The binder covers a patch of the bacterial LPS-assembly lipoprotein LptE where neighbouring strands meet a loop, a surface of exposed backbone, aliphatic side chains and several basic residues. No experiments lie behind this account: structures and binding effects alike are computed predictions.

Target sequence: MALRQRLASTPLFVLLVVGGCGYHLGNVGPAPVAEGQRWQVPVVLNNSREPFLEGRFTDALIRALAERGVTVAGESGAERRLRVVVQAFDTDPISLVDVDKVSEYRLQIEADVRLEDGVHHLLWKRTGLRFFDEFEAFDDSQRQEDSRQEAIDRAVDRFANDLASQLLGGGRPEVRPYPY

Starting binder: MSEIVKKLEKELKKEADKVVKKYDDLIEISYKLHPILREKLKKEGLSPEEYFKAHYYLNLEIFGYLKEKYAEKNQ

A model of the two together, with the target as the first chain:
């Protein structure tokens, strides 16, 4: 009776992380969608402590999808429905210029995503998607707020573009050989 | 104002309990509960400033509560 052989190493998950320059682990999206497919994008819900994210996420998602050939439509006649909930928004100090004076903050946004077909069947779901940015601290409160708002915009745009790429499987509106 | 918010918080936590019991997906639960919050708050006829402050507070309290109850259900 031989005992189970141990695989010496299972660094596959580590290799996938290392090789993730522009790819995510679990890069399994829904099937490719035909160009011009009609999607509904309900207003993004905000369960976080940061106000006014709903419109910013919704607008960024609509732009990212439209750039990739999706027609964003009203509720009637949509072939797919993309639902997004922002679950957390956190700002943490990451650098100090003095004992009690912050010089930089890190912004983290966490969101959950669900893609459905036109009759509400689940096609694809991912929870705990996280996005980061950093912004400078300033003594002037208006500059500090402007810096923070710009970081939010950058993080939201990055989220929307990464998500759209995952959902569409890297498909493009133009015709060419598909090397991936 | 505090009285209105406390009343709505209690009502909305009851609504959250119902939705968590009925549905299994937190995303779907969130999409069911957000309109309920907005409709109940809209009926109070608050000024824009009062509405914003109440909505901000309720959103944090109710969806924090929702996430806790959802987590308990899925233990």
């Amino acid at each position: 009776m031989a005992l189970r052989q141990r695989l010496a190493s299972t660094p596959l998950f580590v290799l996938l992380v290392v090789g993730g320059c522009g790819y995510h682990l679990g890069n399994v999206g829904p099937a490719p969608v035909a160009e011009g497919q009609r999607w509904q994008v309900p207003v993004v819900l905000n369960n976080s402590r940061e106000p006014f994210l709903e419109g910013r996420f919704t607008d960024a998602l609509i732009r990212a999808l439209a750039e990739r050939g999706v027609t964003v439509a009203g509720e009637s006649g949509a072939e797919r429905r993309l639902r997004v909930v922002v679950q957390a928004f956190d700002t943490d100090p990451i650098s100090l210029v003095d004992v009690d004076k912050v010089s930089e903050y890190r912004l983290q946004i966490e969101a959950d995503v669900r893609l459905e077909d036109g009759v509400h069947h689940l096609l694809w779901k991912r929870t705990g998607l996280r996005f980061f940015d950093e912004f400078e601290a300033f003594d002037d409160s208006q500059r500090q707020e402007d810096s923070r708002q710009e970081a939010i915009d950058r993080a939201v745009d990055r989220f929307a573009n990464d998500l759209a790429s995952q959902l569409l499987g890297g498909g493009r509106p133009e015709v060419r050989p598909y090397p991936y | 104002m505090s009285e209105i918010v406390k009343k709505l918080e209690k009502e909305l936590k009851k609504e959250a309990d119902k939705v968590v019991k009925k549905y299994d997906d937190l995303i779907e639960i969130s999409y069911k509960l957000h309109p309920i919050l907005r409709e109940k708050l809209k009926k109070e006829g608050l000024s824009p400033e009062e509405y914003f402050k109440a909505h901000y507070y309720l959103n944090l309290e109710i969806f924090g509560y929702l996430k806790e109850k959802y987590a308990e259900k899925n233990q």

The binder's second helix lies over the target's Leu45, Val85 and Arg114, while its third follows the target loop from Asn46 to Phe52. Each mutant is made from the baseline, the best design up to that point, which at first is the starting binder.

## Ser30Asn and Asn59Thr

Ser30Asn with Asn59Thr is evaluated for binding, and the predicted call is strongly unfavorable. Ser30, in the second helix, only grazes the target's Leu45, Asn47 and Val85, while Asn59, in the third, hydrogen-bonds to the backbone of target Asn46. The mutant cannot be placed reliably, so any explanation is tentative: asparagine may crowd position 30, or threonine may be too short to reach the backbone.

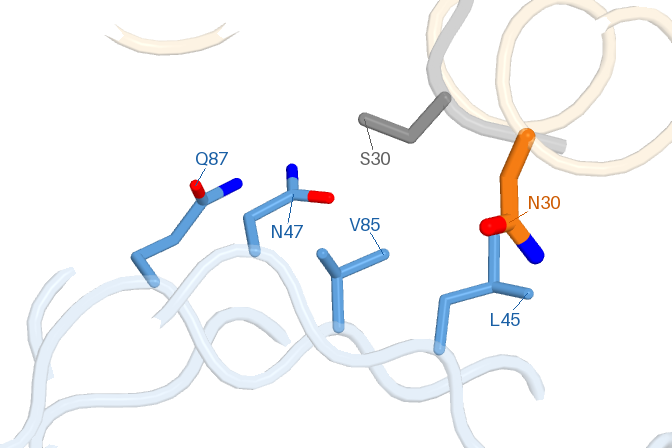
Ser30Asn overlaid on the earlier pose, with the old side chain gray, the new one orange, and target Leu45, Asn47, Val85 and Gln87 blue. Dashes in these pictures mark polar contacts in a single prediction; only those that persist from model to model count as bonds in the text.

## Glu28Lys

Modelled next is Glu28Lys, and it appears to impair binding severely. Glu28, in the second helix, makes only glancing contact with target Arg83. No trustworthy pose emerges for the lysine, but a positive charge near Arg83 and Arg114 would plausibly be repelled.

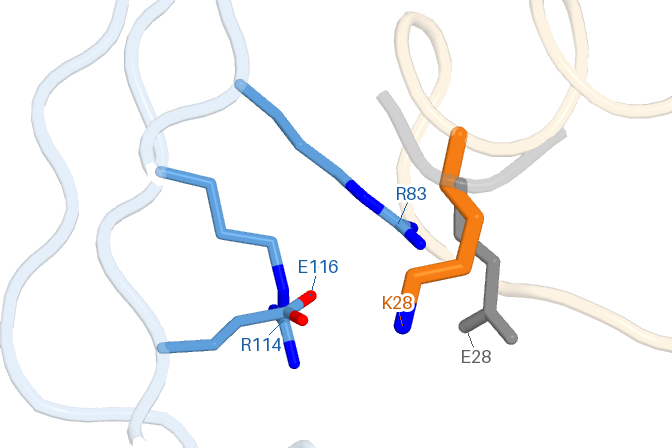
Glu28Lys overlaid on the earlier pose, beside target Arg83, Arg114 and Glu116.

## Glu28Asp and Leu60Phe

Swap in Glu28Asp and Leu60Phe, and the design ends up a stronger predicted binder. Asp28 forms a salt bridge with target Arg114 that the longer glutamate does not, and the binder's Ile27 gains contact with Arg83. In the third helix, Phe60 rests against target Arg49 as leucine did, offering a flat ring that can suit arginine. Either substitution could be responsible, and both enter the baseline.

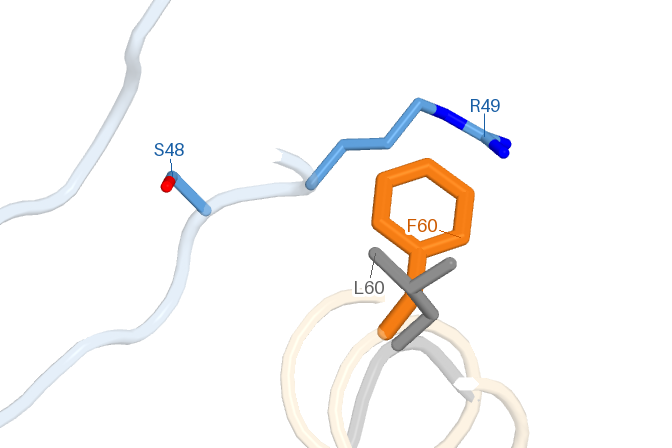
Leu60Phe beside target Ser48 and Arg49.

## Phe63Met

With Phe63Met, the modelled complex seems more tightly bound. Both side chains lie against target Asn47 from the third helix, so the contacts offer no clear reason. Flexible methionine may simply fit the loop better than a rigid ring. Met63 is carried forward.

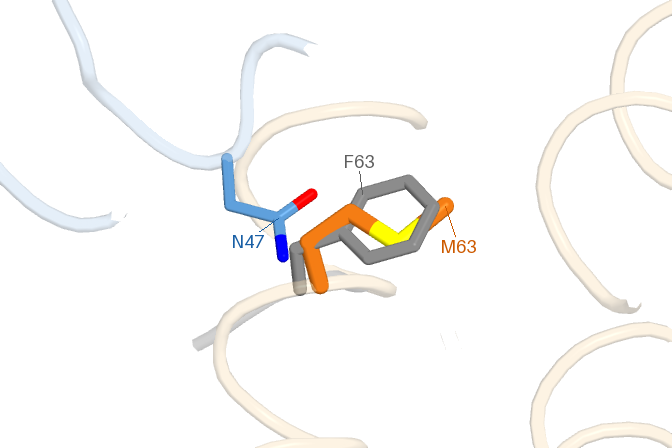
Phe63Met beside target Asn47.

## Ile29Met and Glu68Lys

For the Ile29Met and Glu68Lys mutant, the predicted strength of binding grows. Neither position, in the second and third helices respectively, touches the target consistently before or after, so the gain is unexplained by contacts. Both substitutions join the baseline, in which Asp28 now pairs with both target Arg83 and Arg114, and Ser30 hydrogen-bonds to Asn47 and leans on Val85.

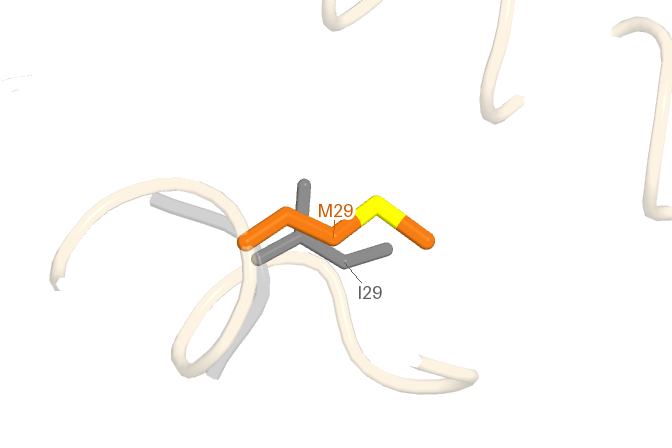
Ile29Met, with no target residue near enough to draw.

## Asp28Glu and His34Arg

When Asp28Glu and His34Arg are assessed together, the computed verdict is strongly unfavorable. Glu28 loses both salt bridges and approaches the like charge of target Glu116. Arg34, in the second helix, keeps histidine's contact with target Leu45 but not its hydrogen bond to Asn47. Ser30 also lets go of Asn47 and Val85, and the binder's Tyr56 trades target Pro51 for a hydrogen bond to the Arg49 backbone. The longer side chains probably unsettle a close polar fit.

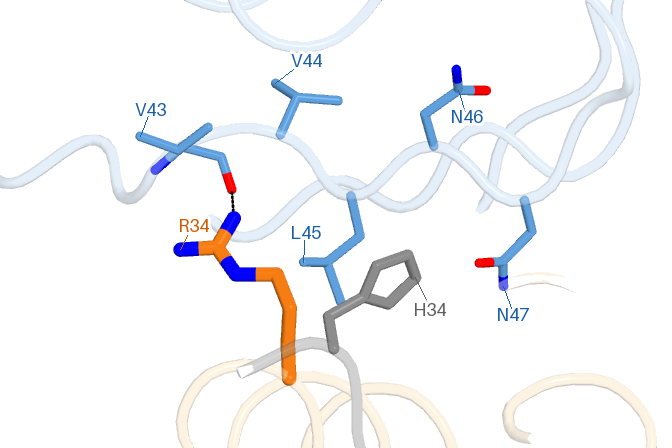
His34Arg beside the target stretch from Val43 to Asn47.

## Tyr51Phe and Phe52Pro

Here the model takes Tyr51Phe with Phe52Pro, and binding appears essentially unaffected. The binder's position 51 makes no lasting contact either way. Proline gives up the contact between the binder's Phe52 and the target's own Phe52, while Tyr56 gains a hydrogen bond to the target's Arg49 backbone. The aromatic pairing seems dispensable, or else is compensated. The baseline is unchanged.

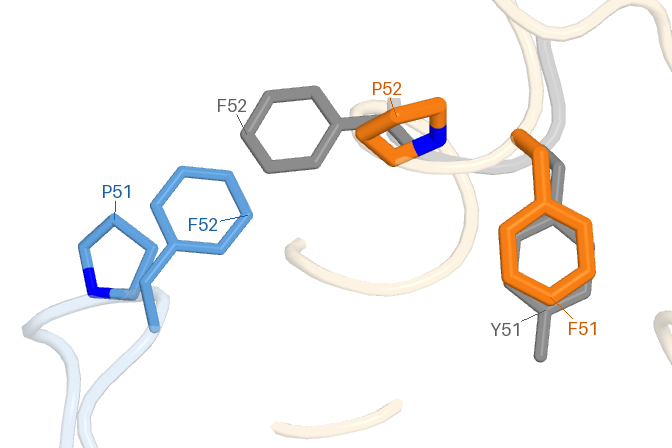
The binder's Phe52Pro and Tyr51Phe beside target Pro51 and Phe52.

## His55Phe

Put in His55Phe and the result is a weaker predicted binder. His55, in the third helix, has no stable target partner, and phenylalanine merely brushes target Glu54. The losses lie elsewhere: Asp28 parts from Arg114 and nears Glu116, and Ser30 leaves Asn47 and Val85. This suggests that the larger ring shifts how the binder sits.

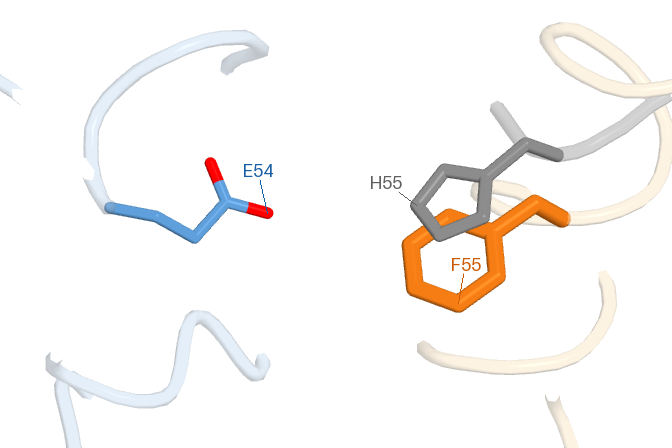
His55Phe beside target Glu54.

## Tyr31Gln and Phe60Tyr

With Tyr31Gln and Phe60Tyr, the complex seems more loosely bound in the prediction. Tyr31, in the second helix, nestles among target Pro42, Leu45, Arg83 and Val85 and hydrogen-bonds to the backbone of Val43 and Val84. Glutamine manages only the Leu45 contact and a hydrogen bond to Arg83. Tyr60 still meets Arg49, making position 31 the likelier cause, though it is not tested alone.

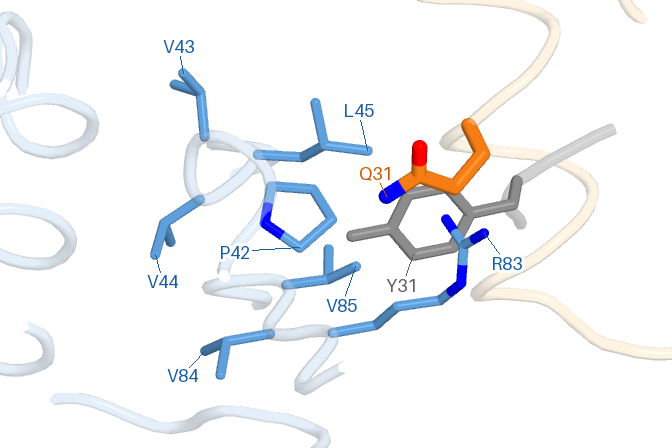
Tyr31Gln among target Pro42, Val43, Leu45, Arg83, Val84 and Val85.

## Tyr31Trp and His34Tyr

For Tyr31Trp with His34Tyr, computed binding strength shrinks sharply. The model finds no convincing placement, so the new contacts are unknown. Both original residues touch target Leu45 and make hydrogen bonds nearby, and enlarging two rings a helical turn apart may overfill that space.

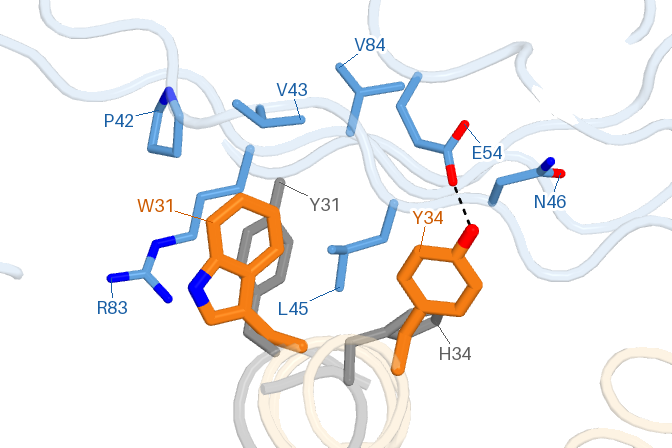
Tyr31Trp and His34Tyr near target Pro42, Leu45, Asn46 and Arg83.

## Asp25Glu and Ser30Leu

Asp25Glu with Ser30Leu is evaluated, and the prediction is very unfavorable. Asp25, in the loop before the second helix, forms salt bridges with target Arg114 and Lys125. Glutamate keeps the charge but changes its reach, while leucine adds bulk and lacks the hydroxyl Ser30 offers Asn47. The pose is too uncertain to say which matters, although both larger residues tried at position 30 occur in mutants that fare badly.

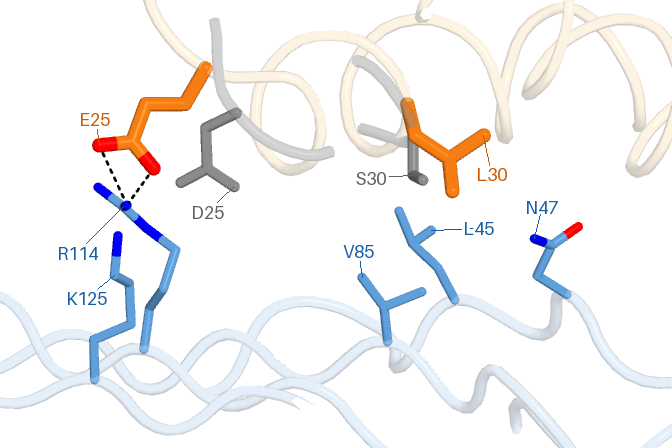
Ser30Leu and Asp25Glu with target Leu45, Asn47, Val85, Arg114 and Lys125.

## Asp25Asn and Ile27Thr

The modelled pair is now Asp25Asn and Ile27Thr, and it appears to weaken binding greatly. Neutral Asn25 loses both salt bridges and only skims target Arg114. Ile27, in the second helix, spans target Val85, Asp112, Val113 and Arg114, whereas the smaller threonine touches Arg83, Val85 and Arg114. Asp28 also drifts toward Glu116. Lost charge pairing and reduced hydrophobic cover probably both contribute.

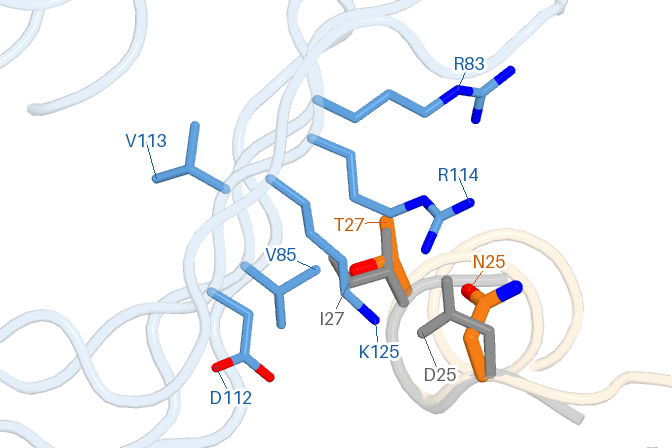
Ile27Thr and Asp25Asn beside target Arg83, Val85, Asp112, Val113, Arg114 and Lys125.

## Ile27Thr and Tyr31Trp

Introduce Ile27Thr and Tyr31Trp, and the design is expected to bind more weakly. Thr27 retains only target Arg114. Trp31 keeps all of tyrosine's packing partners but loses the hydrogen bonds to the Val43 and Val84 backbone. Tryptophan can therefore be accommodated in the model, but apparently cannot stand in for the tyrosine hydroxyl.

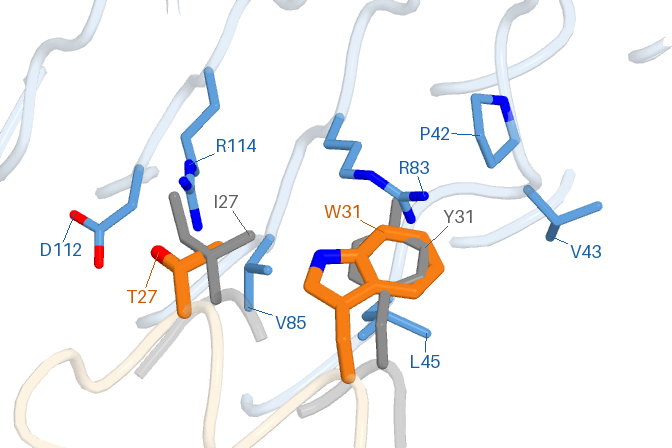
Tyr31Trp and Ile27Thr against target Pro42, Leu45, Arg83, Val85 and Arg114.

## Asp25Phe and Phe52His

With Asp25Phe and Phe52His, the computed complex seems far more loosely bound. Phe25 exchanges two salt bridges for a faint touch on target Lys125, and His52 loses hold of the target's Phe52. Since that aromatic contact was lost earlier without evident cost, the missing aspartate is the more probable cause.

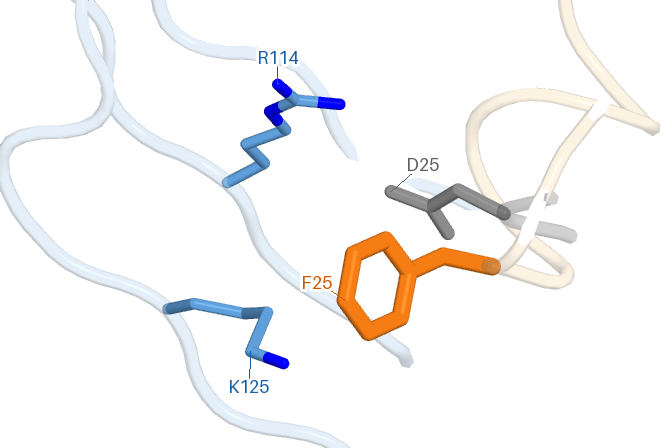
Asp25Phe beside target Arg114 and Lys125.

## Met63Arg

For the Met63Arg mutant, predicted binding strength falls steeply. Methionine lies against target Asn47, but with arginine no dependable pose is found. Uncharged phenylalanine and methionine both sit here, so the positive charge, near target Arg49, may be the problem.

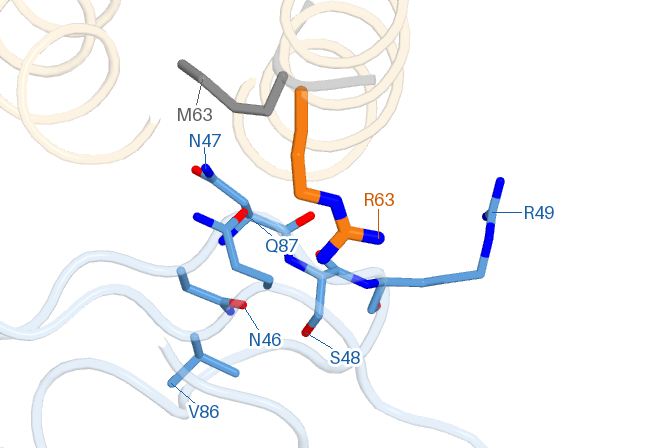
Met63Arg overlaid on the earlier pose, near target Asn46, Asn47, Arg49 and Gln87.

## The final design

The best design carries Glu28Asp, Ile29Met, Leu60Phe, Phe63Met and Glu68Lys. It is predicted to bind far better than the starting binder, with a confidently modelled interface.

Final binder: MSEIVKKLEKELKKEADKVVKKYDDLIDMSYKLHPILREKLKKEGLSPEEYFKAHYYLNFEIMGYLKKKYAEKNQ

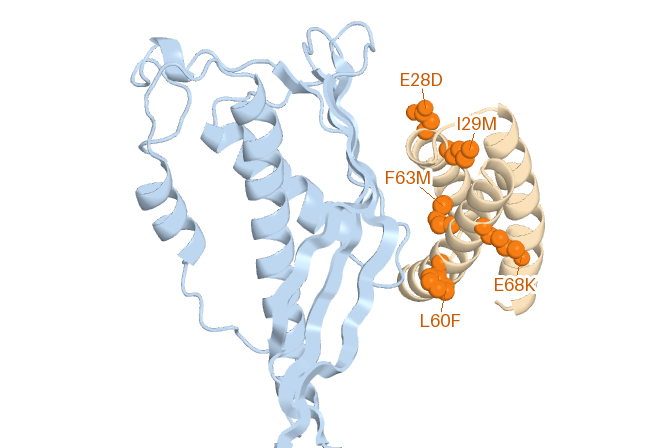
The final complex, with the target pale blue, the binder pale orange and the side chains changed from the start as orange spheres.

## What this target wants

Over the target's strands, the predictions favor short acidic side chains: Asp25 for Arg114 and Lys125, and Asp28 for Arg83 and Arg114. Beside them, Ile27 supplies hydrophobic cover and Tyr31 combines ring packing with backbone hydrogen bonds. At the target's Asn47, they favor a small polar Ser30, a hydrogen-bonding His34 and an uncharged, flexible Met63. Phe60 against target Arg49, and Asn59 and Lys67 bonding to target backbone, complete the patch, while the binder's Phe52 seems less important.

The predictions argue against positive charge at binder positions 28 and 63, and against phenylalanine at 55. On the less certain evidence of paired substitutions, they also disfavor lengthening either aspartate, neutralizing Asp25, shrinking Ile27, replacing Tyr31 or adding bulk at 30 and 34.